# Nanobody Mutations Against an Archaeal OB-Fold Protein

Our target is the nucleic acid binding OB-fold, tRNA/helicase-type, from Thermoproteota.

Target sequence: MSESVTKIINLKPGMENINTAVRVLEALGTRTIDTKAGTRTLGEYIVGDDTGRVKLVVWGSKAGSLASGDVVEIRNAWVTVFKGEVQLNAGKNSSIEKLSDDAVPPADAIPDESPKAEGGAMPPRRPRSGGRFGGRGRGRGYR

Starting nanobody, numbered straight along the chain: QVQLVESGGGLVQPGRSLRLSCAASGYSIRNAYLAWYRQAPGKQRELVASIIYDDFTDYADSVKGRFTISRDNGKNTVYLQMNSLKPEDTAVYYCNVEDGLYWGQGTQVTVSS

Here is the predicted structure of the unmutated complex.
């Protein structure tokens, strides 16, 4: 058990410099996108440890290097929230290194729990649109 | 605690430009999902622009070529440059940090002669 290893269920928005040990549970595919610095590749995965599962996005040259069943240590990762869900990210300053298969439980022993975005994921509520309610232009922000 | 403060809204004539700013405190924007949304009277809030890691940007079709999202990590601030403004751009504009998680209070943009 490493002192600096972060457990998946404890991932929270704003966390950076994350070190974690995970099993790749599913490879969701790779994409190539255009950016201001040129083209970029990203790979999407579901990964997990003994506490839960999370989506991993791998940016750049390592994007296609992981396969289902791989056990890896990821260092210098960070969290984003997208579509209301916590995601783990590894980029150009991150490392991904193979570990022994027994460093993380088998896939069938990894819980179906995922870290939650703090404060919920729902946008602020607003009145339903219609001609009947005169205050329809009052959304969040100016209350 | 996380706070997002939008500024730069106002009343302008069609064809003019505005630059919105969103200053964040209590949360670093450098790796975050960042977006601008807008809500016109009687309409649902809609995504206008987003920017993520390594400056990948996305835009609503209605604003492509006219609006530009950017950020300054040193100032912990995200921007929306709005050029060639049209009456249909009239809305309250909201800054969002981490998709759906942190919201500003909004700034009014009104495009009218």
């Amino acid at each position: 058990m490493s002192e600096s290893v972060t457990k998946i269920i404890n991932l929270k928005p704003g966390m950076e410099n994350i070190n974690t040990a995970v099993r790749v549970l599913e490879a969701l595919g790779t994409r190539t996108i255009d950016t201001k610095a040129g083209t970029r590749t990203l790979g999407e995965y579901i990964v997990g440890d003994d506490t839960g599962r999370v989506k991993l996005v791998v940016w750049g040259s390592k994007a296609g290097s992981l396969a289902s069943g791989d056990v890896v240590e990821i260092r210098n990762a960070w969290v984003t929230v997208f579509k209301g869900e916590v995601q783990l990210n590894a980029g150009k300053n991150s490392s991904i290194e193979k570990l022994s298969d027994d460093a993380v439980p088998p896939a069938d022993a990894i819980p179906d729990e995922s870290p939650k975005a703090e404060g919920g994921a729902m946008p602020p509520r607003r009145p339903r649109s219609g001609g009947r309610f005169g205050g329809r232009g009052r959304g969040r922000g100016y209350r | 605690q996380v706070q997002l403060v939008e500024s730069g809204g106002g009343l302008v004539q069609p064809g003019r430009s505005l630059r919105l700013s969103c200053a964040a405190s209590g949360y670093s924007i450098r790796n975050a999902y960042l977006a601008w949304y807008r809500q016109a009277p009687g309409k649902q809030r809609e995504l206008v622009a987003s920017i993520i890691y390594d400056d990948f940007t996305d835009y609503a079709d209605s604003v492509k070529g006219r609006f530009t999202i950017s950020r300054d990590n040193g100032k912990n601030t995200v921007y929306l440059q709005m050029n060639s403004l049209k009456p249909e751009d009239t809305a309250v504009y909201y800054c969002n940090v981490e998709d759906g998680l942190y919201w500003g209070q909004g700034t009014q943009v009104t495009v009218s002669s």

Everything here is computed, structures and outcomes alike: the verdicts come from a model's own score of the interface, not from a measurement.

## Trial 1: D54G + F56I

We begin in CDR2 of the binder. Asp54 forms a salt bridge with the target's Arg40, and Phe56 packs against Ile33 and Thr35. The trial makes residue 54 a glycine and residue 56 an isoleucine.

The D54G + F56I variant is predicted to be a stronger binder than the starting design, so both mutations are carried forward as the running best.

In the new model the pose moves. Gly54 still reaches Arg40, now through a hydrogen bond from its own backbone. Ile56 keeps Ile33 and Thr35 and adds Arg40 and Trp59. A compact greasy side chain probably suits this patch, though the two mutations arrive together and the credit can't be divided.

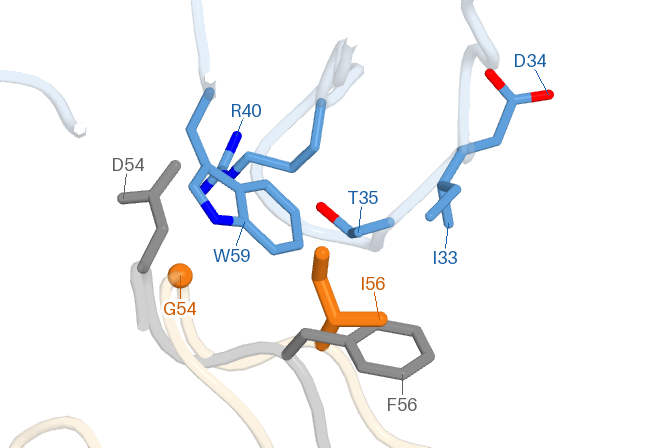
Close-up of D54G + F56I, with the old side chains in gray, the new ones in orange, and target residues including Ile33, Thr35, Arg40 and Trp59 in blue. In every panel, a dashed line is a polar contact in that particular model; the text goes by what most predictions agree on, which may be fewer bonds.

## Trial 2: S28T + R30V + Y53L

Two of these positions are in CDR1. Ser28 makes only a faint contact with the target's Glu16, while Arg30 forms a salt bridge with it. In CDR2, Tyr53 packs against Trp59, Trp78 and Gly91, and its side chain hydrogen-bonds to the backbone of Lys92.

Judged against the running best, the S28T + R30V + Y53L variant's predicted hold on the target is far looser. None of the three is kept.

Thr28 has no lasting contact, Val30 only grazes Glu16, and Leu53 keeps the two tryptophans but loses Gly91 and Lys92. The pose shifts, and binder Asp55 picks up a salt bridge with Arg40 as Gly54 loses its hydrogen bond there. A likely factor is that valine has no charge to offer Glu16, and leucine no hydroxyl to offer Lys92.

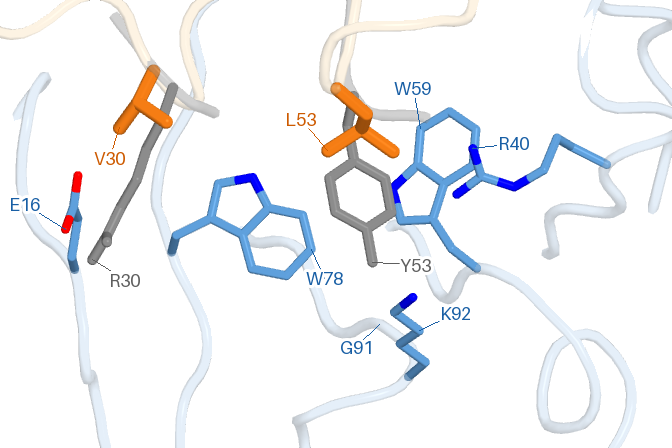
Close-up of R30V and Y53L, with target residues including Glu16, Trp59, Trp78 and Lys92.

## Trial 3: Y27S + Y53F + E98L

Now all three loops that we have to work with are involved. In CDR1, Tyr27 packs against the target's Pro13 and Gly14 and hydrogen-bonds to the backbone of Gly14. Tyr53 is as we just left it. In CDR3, Glu98 packs against Thr80 and Val81, and its side chain hydrogen-bonds to the backbone of Val81.

Adding Y27S + Y53F + E98L to the binder should make binding much weaker, by this prediction. The running best stands.

The model doesn't settle on a reliable arrangement, so there are no new contacts to read. One plausible reason is that serine is too small to replace tyrosine's packing, while phenylalanine and leucine both give up polar groups that were in use.

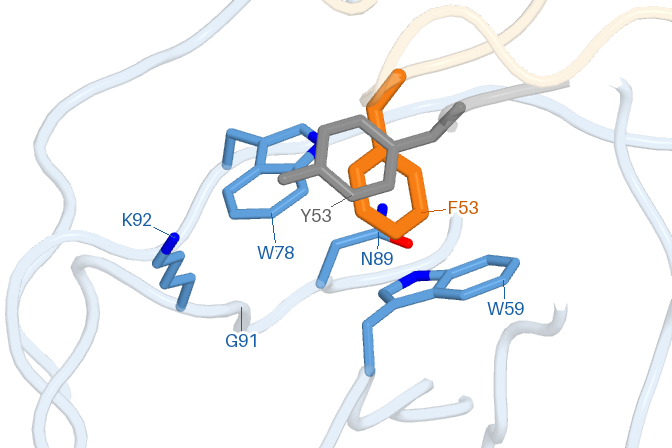
Close-up of Y53F, with target residues including Trp59, Trp78, Gly91 and Lys92.

## Trial 4: N31F + S50R

Asn31, in CDR1, packs against the target's Trp78. Ser50, in CDR2, has no lasting contact with the target at all.

The N31F + S50R variant is likely, on the model's reckoning, to bind the target more avidly than the running best. Both mutations are carried forward.

Phe31 now packs against Glu16 as well as Trp78, and neighboring Tyr33 gains Thr80 as the pose adjusts. An aromatic ring against a tryptophan is a reasonable explanation for some of the gain. Arg50 touches nothing steadily, so the contacts don't tell us whether it helps.

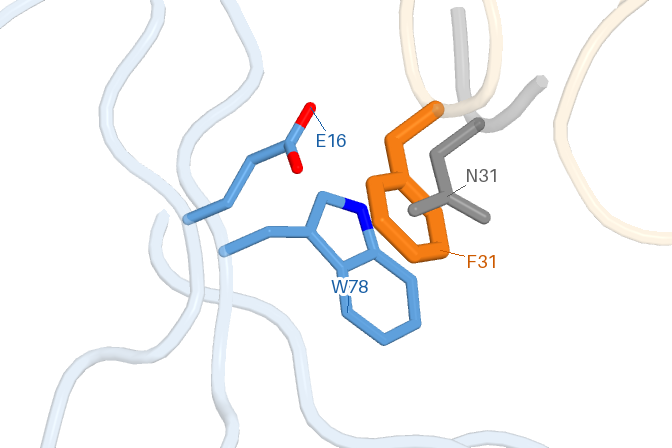
Close-up of N31F, with target residues Glu16 and Trp78.

## Trial 5: F31R + Y33N + G54D

Residue 31 changes again. Phe31 packs against Glu16 and Trp78. Tyr33, also in CDR1, packs against Thr80 and Phe82. Gly54, in CDR2, holds Arg40 through its backbone, and this trial puts the aspartate back.

Due to F31R + Y33N + G54D, the interaction is reinforced, according to the prediction. All three mutations join the running best.

Arg31 forms a salt bridge with Glu16 and still packs against Trp78. Asn33 gives up Phe82 but keeps Thr80, and its side chain hydrogen-bonds to the backbone of Val81. Asp54 keeps the backbone hydrogen bond to Arg40, and adds packing and a salt bridge. There are losses too: Ser28's hydrogen bond to Glu16 and Tyr53's to the backbone of Lys92. The likeliest reason for the gain is charge pairing, with a positive side chain facing Glu16 and a negative one facing Arg40.

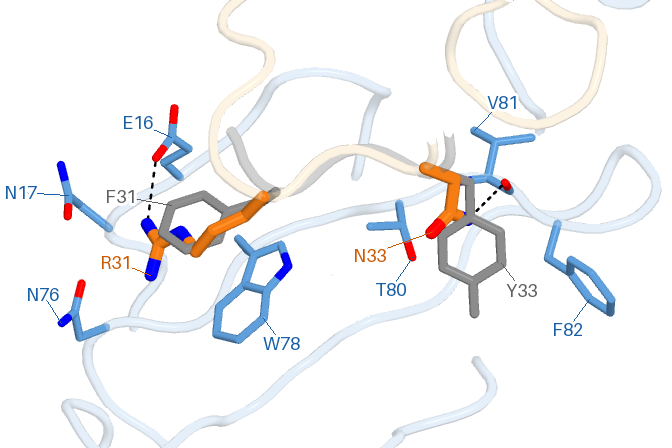
Close-up of F31R and Y33N, with target residues including Glu16, Trp78, Thr80, Val81 and Phe82.

## Trial 6: Y53L + G100E

Tyr53 now packs against Trp59 and Trp78, without the Lys92 hydrogen bond. Gly100, in CDR3, makes no lasting contact.

Predicted binding of the binder after Y53L + G100E is far worse than that of the running best, so neither mutation is kept.

Leu53 holds Trp59 only, and Glu100 finds no steady partner. The pose shifts: Asn33 loses Thr80, and Asp54 loses its backbone hydrogen bond to Arg40 and its packing there. Leucine has no aromatic ring to set against two tryptophans, which may be part of the problem. What Glu100 contributes remains unclear.

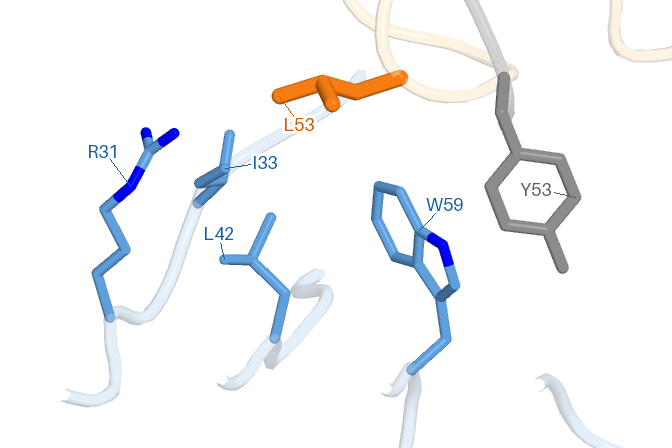
Close-up of Y53L, with the old binder laid onto the new pose and target residues including Ile33 and Trp59.

## Trial 7: Y27I + L101I

Tyr27 packs against Pro13 and Gly14 and hydrogen-bonds to the backbone of Gly14. Leu101, in CDR3, packs against Pro13, Glu118 and Gly119.

The Y27I + L101I variant is predicted to be a weaker binder than the running best. The running best is unchanged.

Ile27 keeps Gly14 alone. Ile101 moves to Val81 and Ala117, and Asp99 gains packing on Val81. Isoleucine is greasy enough to pack, but it can't replace tyrosine's hydrogen bond, which may account for some of the loss.

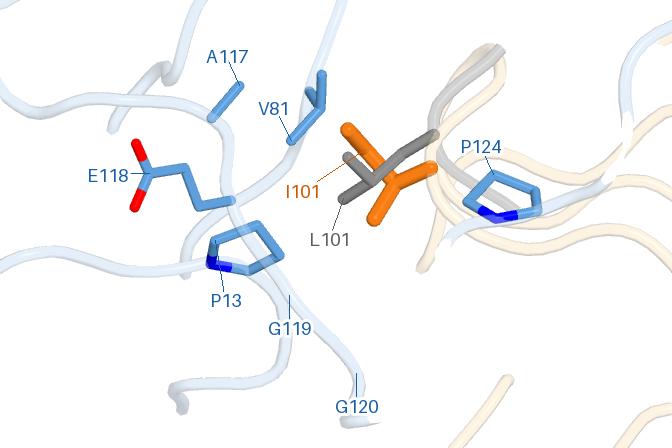
Close-up of L101I, with target residues including Pro13, Val81, Ala117, Glu118 and Gly119.

## Trial 8: E98T + D99W

These are neighbors in CDR3. Glu98 packs against Thr80 and Val81 and hydrogen-bonds to the backbone of Val81. Asp99 packs against Phe82, and its side chain hydrogen-bonds to the backbone of Lys83.

Judged against the running best, the E98T + D99W variant's modelled hold on the target is far looser. Neither mutation goes forward.

No trustworthy pose emerges, so the new contacts are unknown. Both changes remove a negative charge, and tryptophan is far bulkier than aspartate. Either could plausibly disturb this stretch.

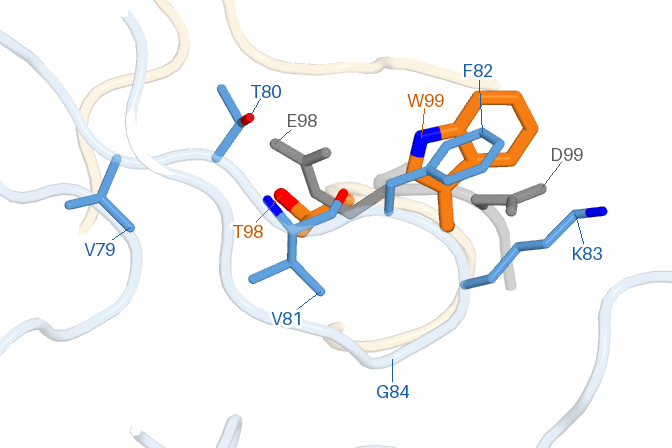
Close-up of E98T and D99W, with target residues including Thr80, Val81, Phe82 and Lys83.

## Trial 9: Y53F + I56K + L101Q

Tyr53 packs against Trp59 and Trp78. Ile56 packs against Ile33, Arg40 and Trp59. Leu101 covers Pro13, Glu118 and Gly119.

Adding Y53F + I56K + L101Q to the binder should make binding much weaker, the model predicts. All three are dropped.

Again the model can't place the binder with any assurance. A reasonable suspicion falls on polarity: lysine and glutamine replace two greasy side chains, and lysine also brings a positive charge close to Arg40.

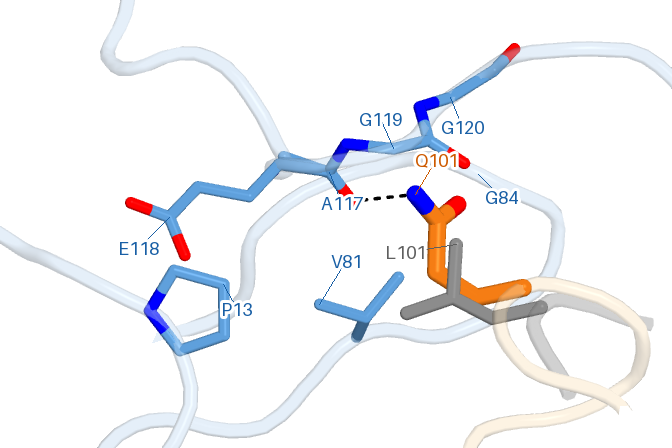
Close-up of L101Q, with target residues including Pro13, Ala117, Glu118 and Gly119.

## Trial 10: Y27R + D99N

Tyr27 has its packing on Pro13 and Gly14 and its hydrogen bond to the backbone of Gly14. Asp99 has Phe82 and the backbone of Lys83.

The Y27R + D99N variant is likely to bind the target far less avidly than the running best, as computed here. The running best holds.

The predicted pose is too uncertain to interpret. Arginine lacks tyrosine's aromatic ring, and asparagine lacks aspartate's charge; those differences may matter, but we can't see how.

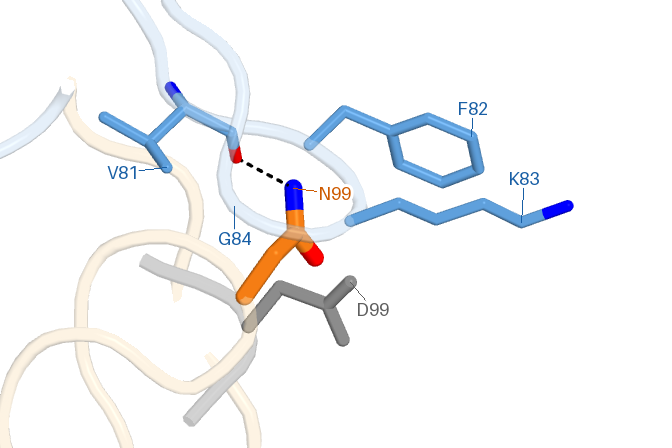
Close-up of D99N, with target residues including Val81, Phe82 and Lys83.

## Trial 11: Y27N + Y53E

Here both tyrosines are replaced: Tyr27, on Pro13 and Gly14, and Tyr53, on Trp59 and Trp78.

Due to Y27N + Y53E, the interaction is badly undermined, in the model's estimate. Neither mutation is kept.

Asn27 has no lasting contact. Glu53 packs against Trp59 and Arg40 and forms a salt bridge with Arg40, yet Asp54 loses all its contacts with that same arginine. Ile52 gains Trp59, while residue 53 no longer reaches Trp78. The new charge pair seems to replace an old one rather than add to it.

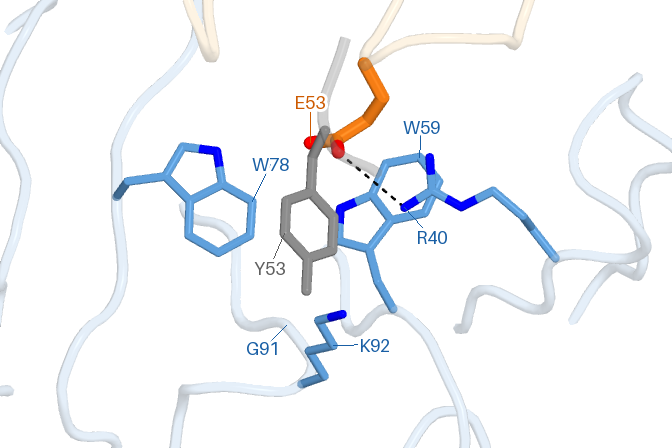
Close-up of Y53E, with target residues including Arg40, Trp59 and Trp78.

## Trial 12: Y27Q + I56M + Y102W

Tyr27 and Ile56 have the contacts we know. Tyr102, late in CDR3, only brushes the target's Pro13.

Predicted binding of the binder after Y27Q + I56M + Y102W is far worse than that of the running best, which stays as it was.

Trp102 does pack on Pro13. But Gln27 scarcely meets Gly14, and Met56 makes only light contact with Ile33, Asp34 and Thr35. The pose shifts, costing the salt bridge between binder Arg31 and Glu16, Asn33's packing on Thr80 and Tyr53's on Trp78. Tyr53 instead meets the target's own Arg31 and Ile33, and Asp55 pairs with Arg40. Glutamine's lack of an aromatic ring may contribute.

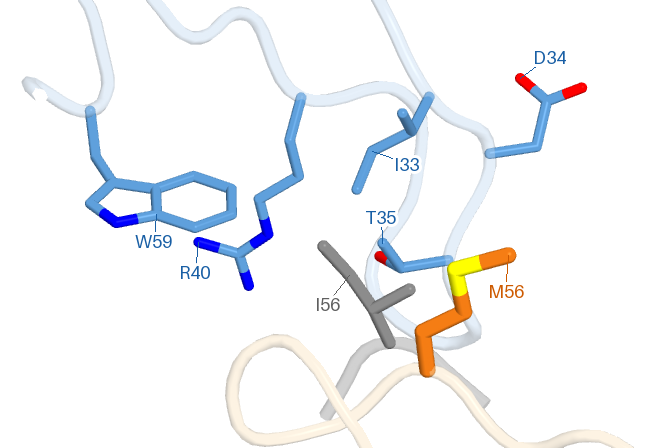
Close-up of I56M, with target residues including Ile33, Thr35, Arg40 and Trp59.

## Trial 13: Y27D + N33T

Tyr27 is on Pro13 and Gly14 once more. Asn33 packs against Thr80 and hydrogen-bonds to the backbone of Val81.

The Y27D + N33T variant is predicted to be a much weaker binder than the running best. Both mutations are set aside.

There is no dependable pose to examine. Aspartate puts a charge where an aromatic ring had been packing, and that is a plausible cause; threonine's share can't be separated.

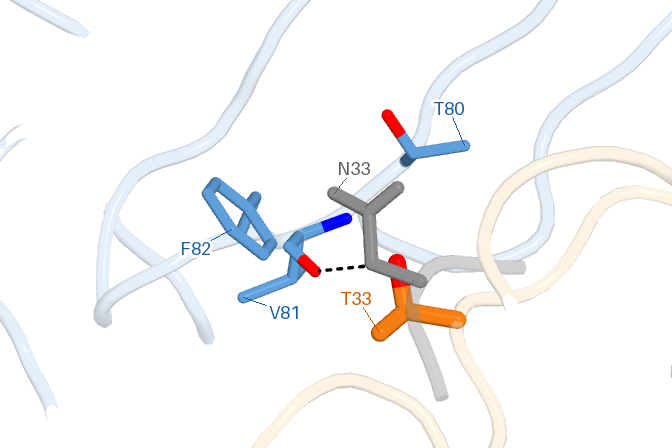
Close-up of N33T, with target residues Thr80, Val81 and Phe82.

## Trial 14: R31N + D99G

Binder Arg31 pairs with Glu16 and packs against Trp78. Asp99 packs against Phe82 and hydrogen-bonds to the backbone of Lys83.

Judged against the running best, the R31N + D99G variant's predicted hold on the target is looser. The running best stays.

Asn31 keeps Trp78 but not Glu16, and Gly99 just grazes Val81. The shifted pose offers some compensation: Ile52 packs on Trp59, Tyr53 hydrogen-bonds to the backbone of Lys92, and Asp54 pairs with Lys92 while losing its backbone hydrogen bond to Arg40. The likely cost is that neither new side chain carries a charge, and glycine has almost nothing to pack with.

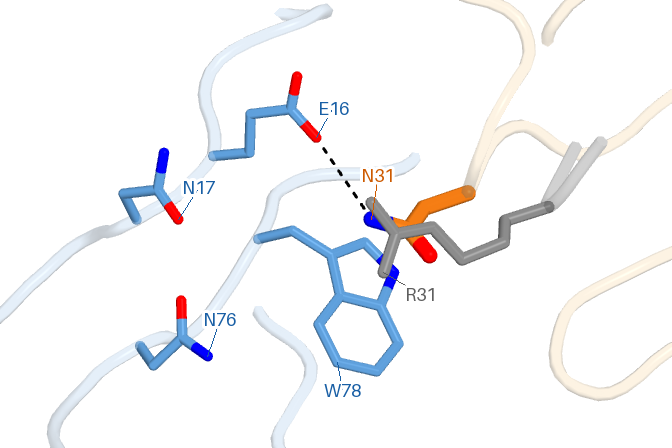
Close-up of R31N, with target residues including Glu16 and Trp78.

## Trial 15: S28E + L101I

Ser28 lightly touches Glu16, and Leu101 packs against Pro13, Glu118 and Gly119.

Adding S28E + L101I to the binder should make binding weaker, on this prediction, and neither mutation is adopted.

Glu28 still only skims Glu16. Ile101 keeps Glu118 and Gly119, gains Val81 and Ala117, and loses Pro13. That count alone doesn't explain the result; two negative side chains near each other, Glu28 and Glu16, may be part of it.

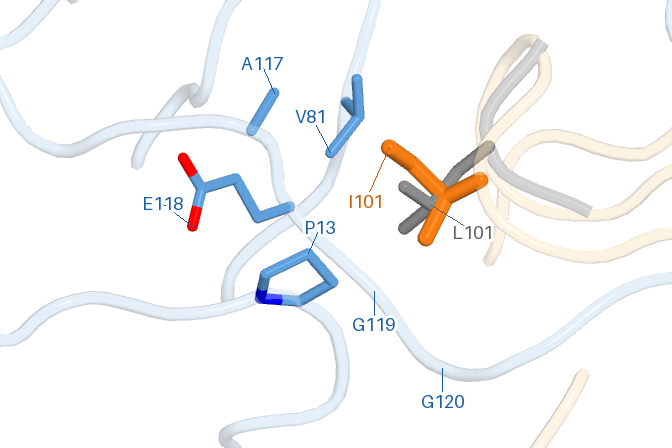
Close-up of L101I, with target residues including Pro13, Val81, Ala117, Glu118 and Gly119.

## The final design

The overall best is the design from trial 5. It differs from the start by N31R + Y33N + S50R + F56I, with Asp54 restored, and is predicted to bind far more strongly than the starting nanobody.

Final sequence: QVQLVESGGGLVQPGRSLRLSCAASGYSIRRANLAWYRQAPGKQRELVARIIYDDITDYADSVKGRFTISRDNGKNTVYLQMNSLKPEDTAVYYCNVEDGLYWGQGTQVTVSS

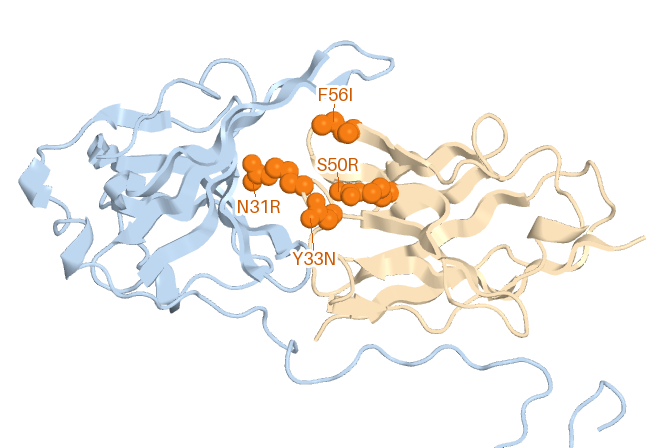
The whole final complex, with the target in pale blue, the binder in pale orange, and the side chains that differ from the start as orange spheres.

## What this target wants from a binder

Most mutations came in company, so these lessons are what the predictions favor, not proofs.

In CDR1, keep Tyr27 against Pro13 and Gly14. Ser, Ile, Arg, Asn, Gln and Asp all appear in variants predicted to be weaker. Facing Glu16, the predictions favor positive side chains at 30 and 31, and residue 31 should also cover Trp78; Phe31 did well, but Arg31 belongs to the better design. At 33, asparagine suits Thr80 and the backbone of Val81.

In CDR2, keep Tyr53 on Trp59 and Trp78: Leu, Phe and Glu all coincide with large predicted losses. At 56, isoleucine is favored beside Ile33 and Trp59, over phenylalanine, lysine or methionine. Asp54 pairs well with Arg40, but glycine also appeared in an improved design, so that preference is tentative.

In CDR3, keep the acids Glu98 and Asp99, which reach the backbone of Val81 and Lys83, and keep Leu101 near Pro13, Glu118 and Gly119. Even isoleucine there accompanies a predicted loss, twice.

What to avoid: a negative charge at 28 near Glu16, polar replacements for the greasy side chains at 56 and 101, and trading away the tyrosines at 27 and 53. The value of Arg50, which touches nothing steadily, remains an open question.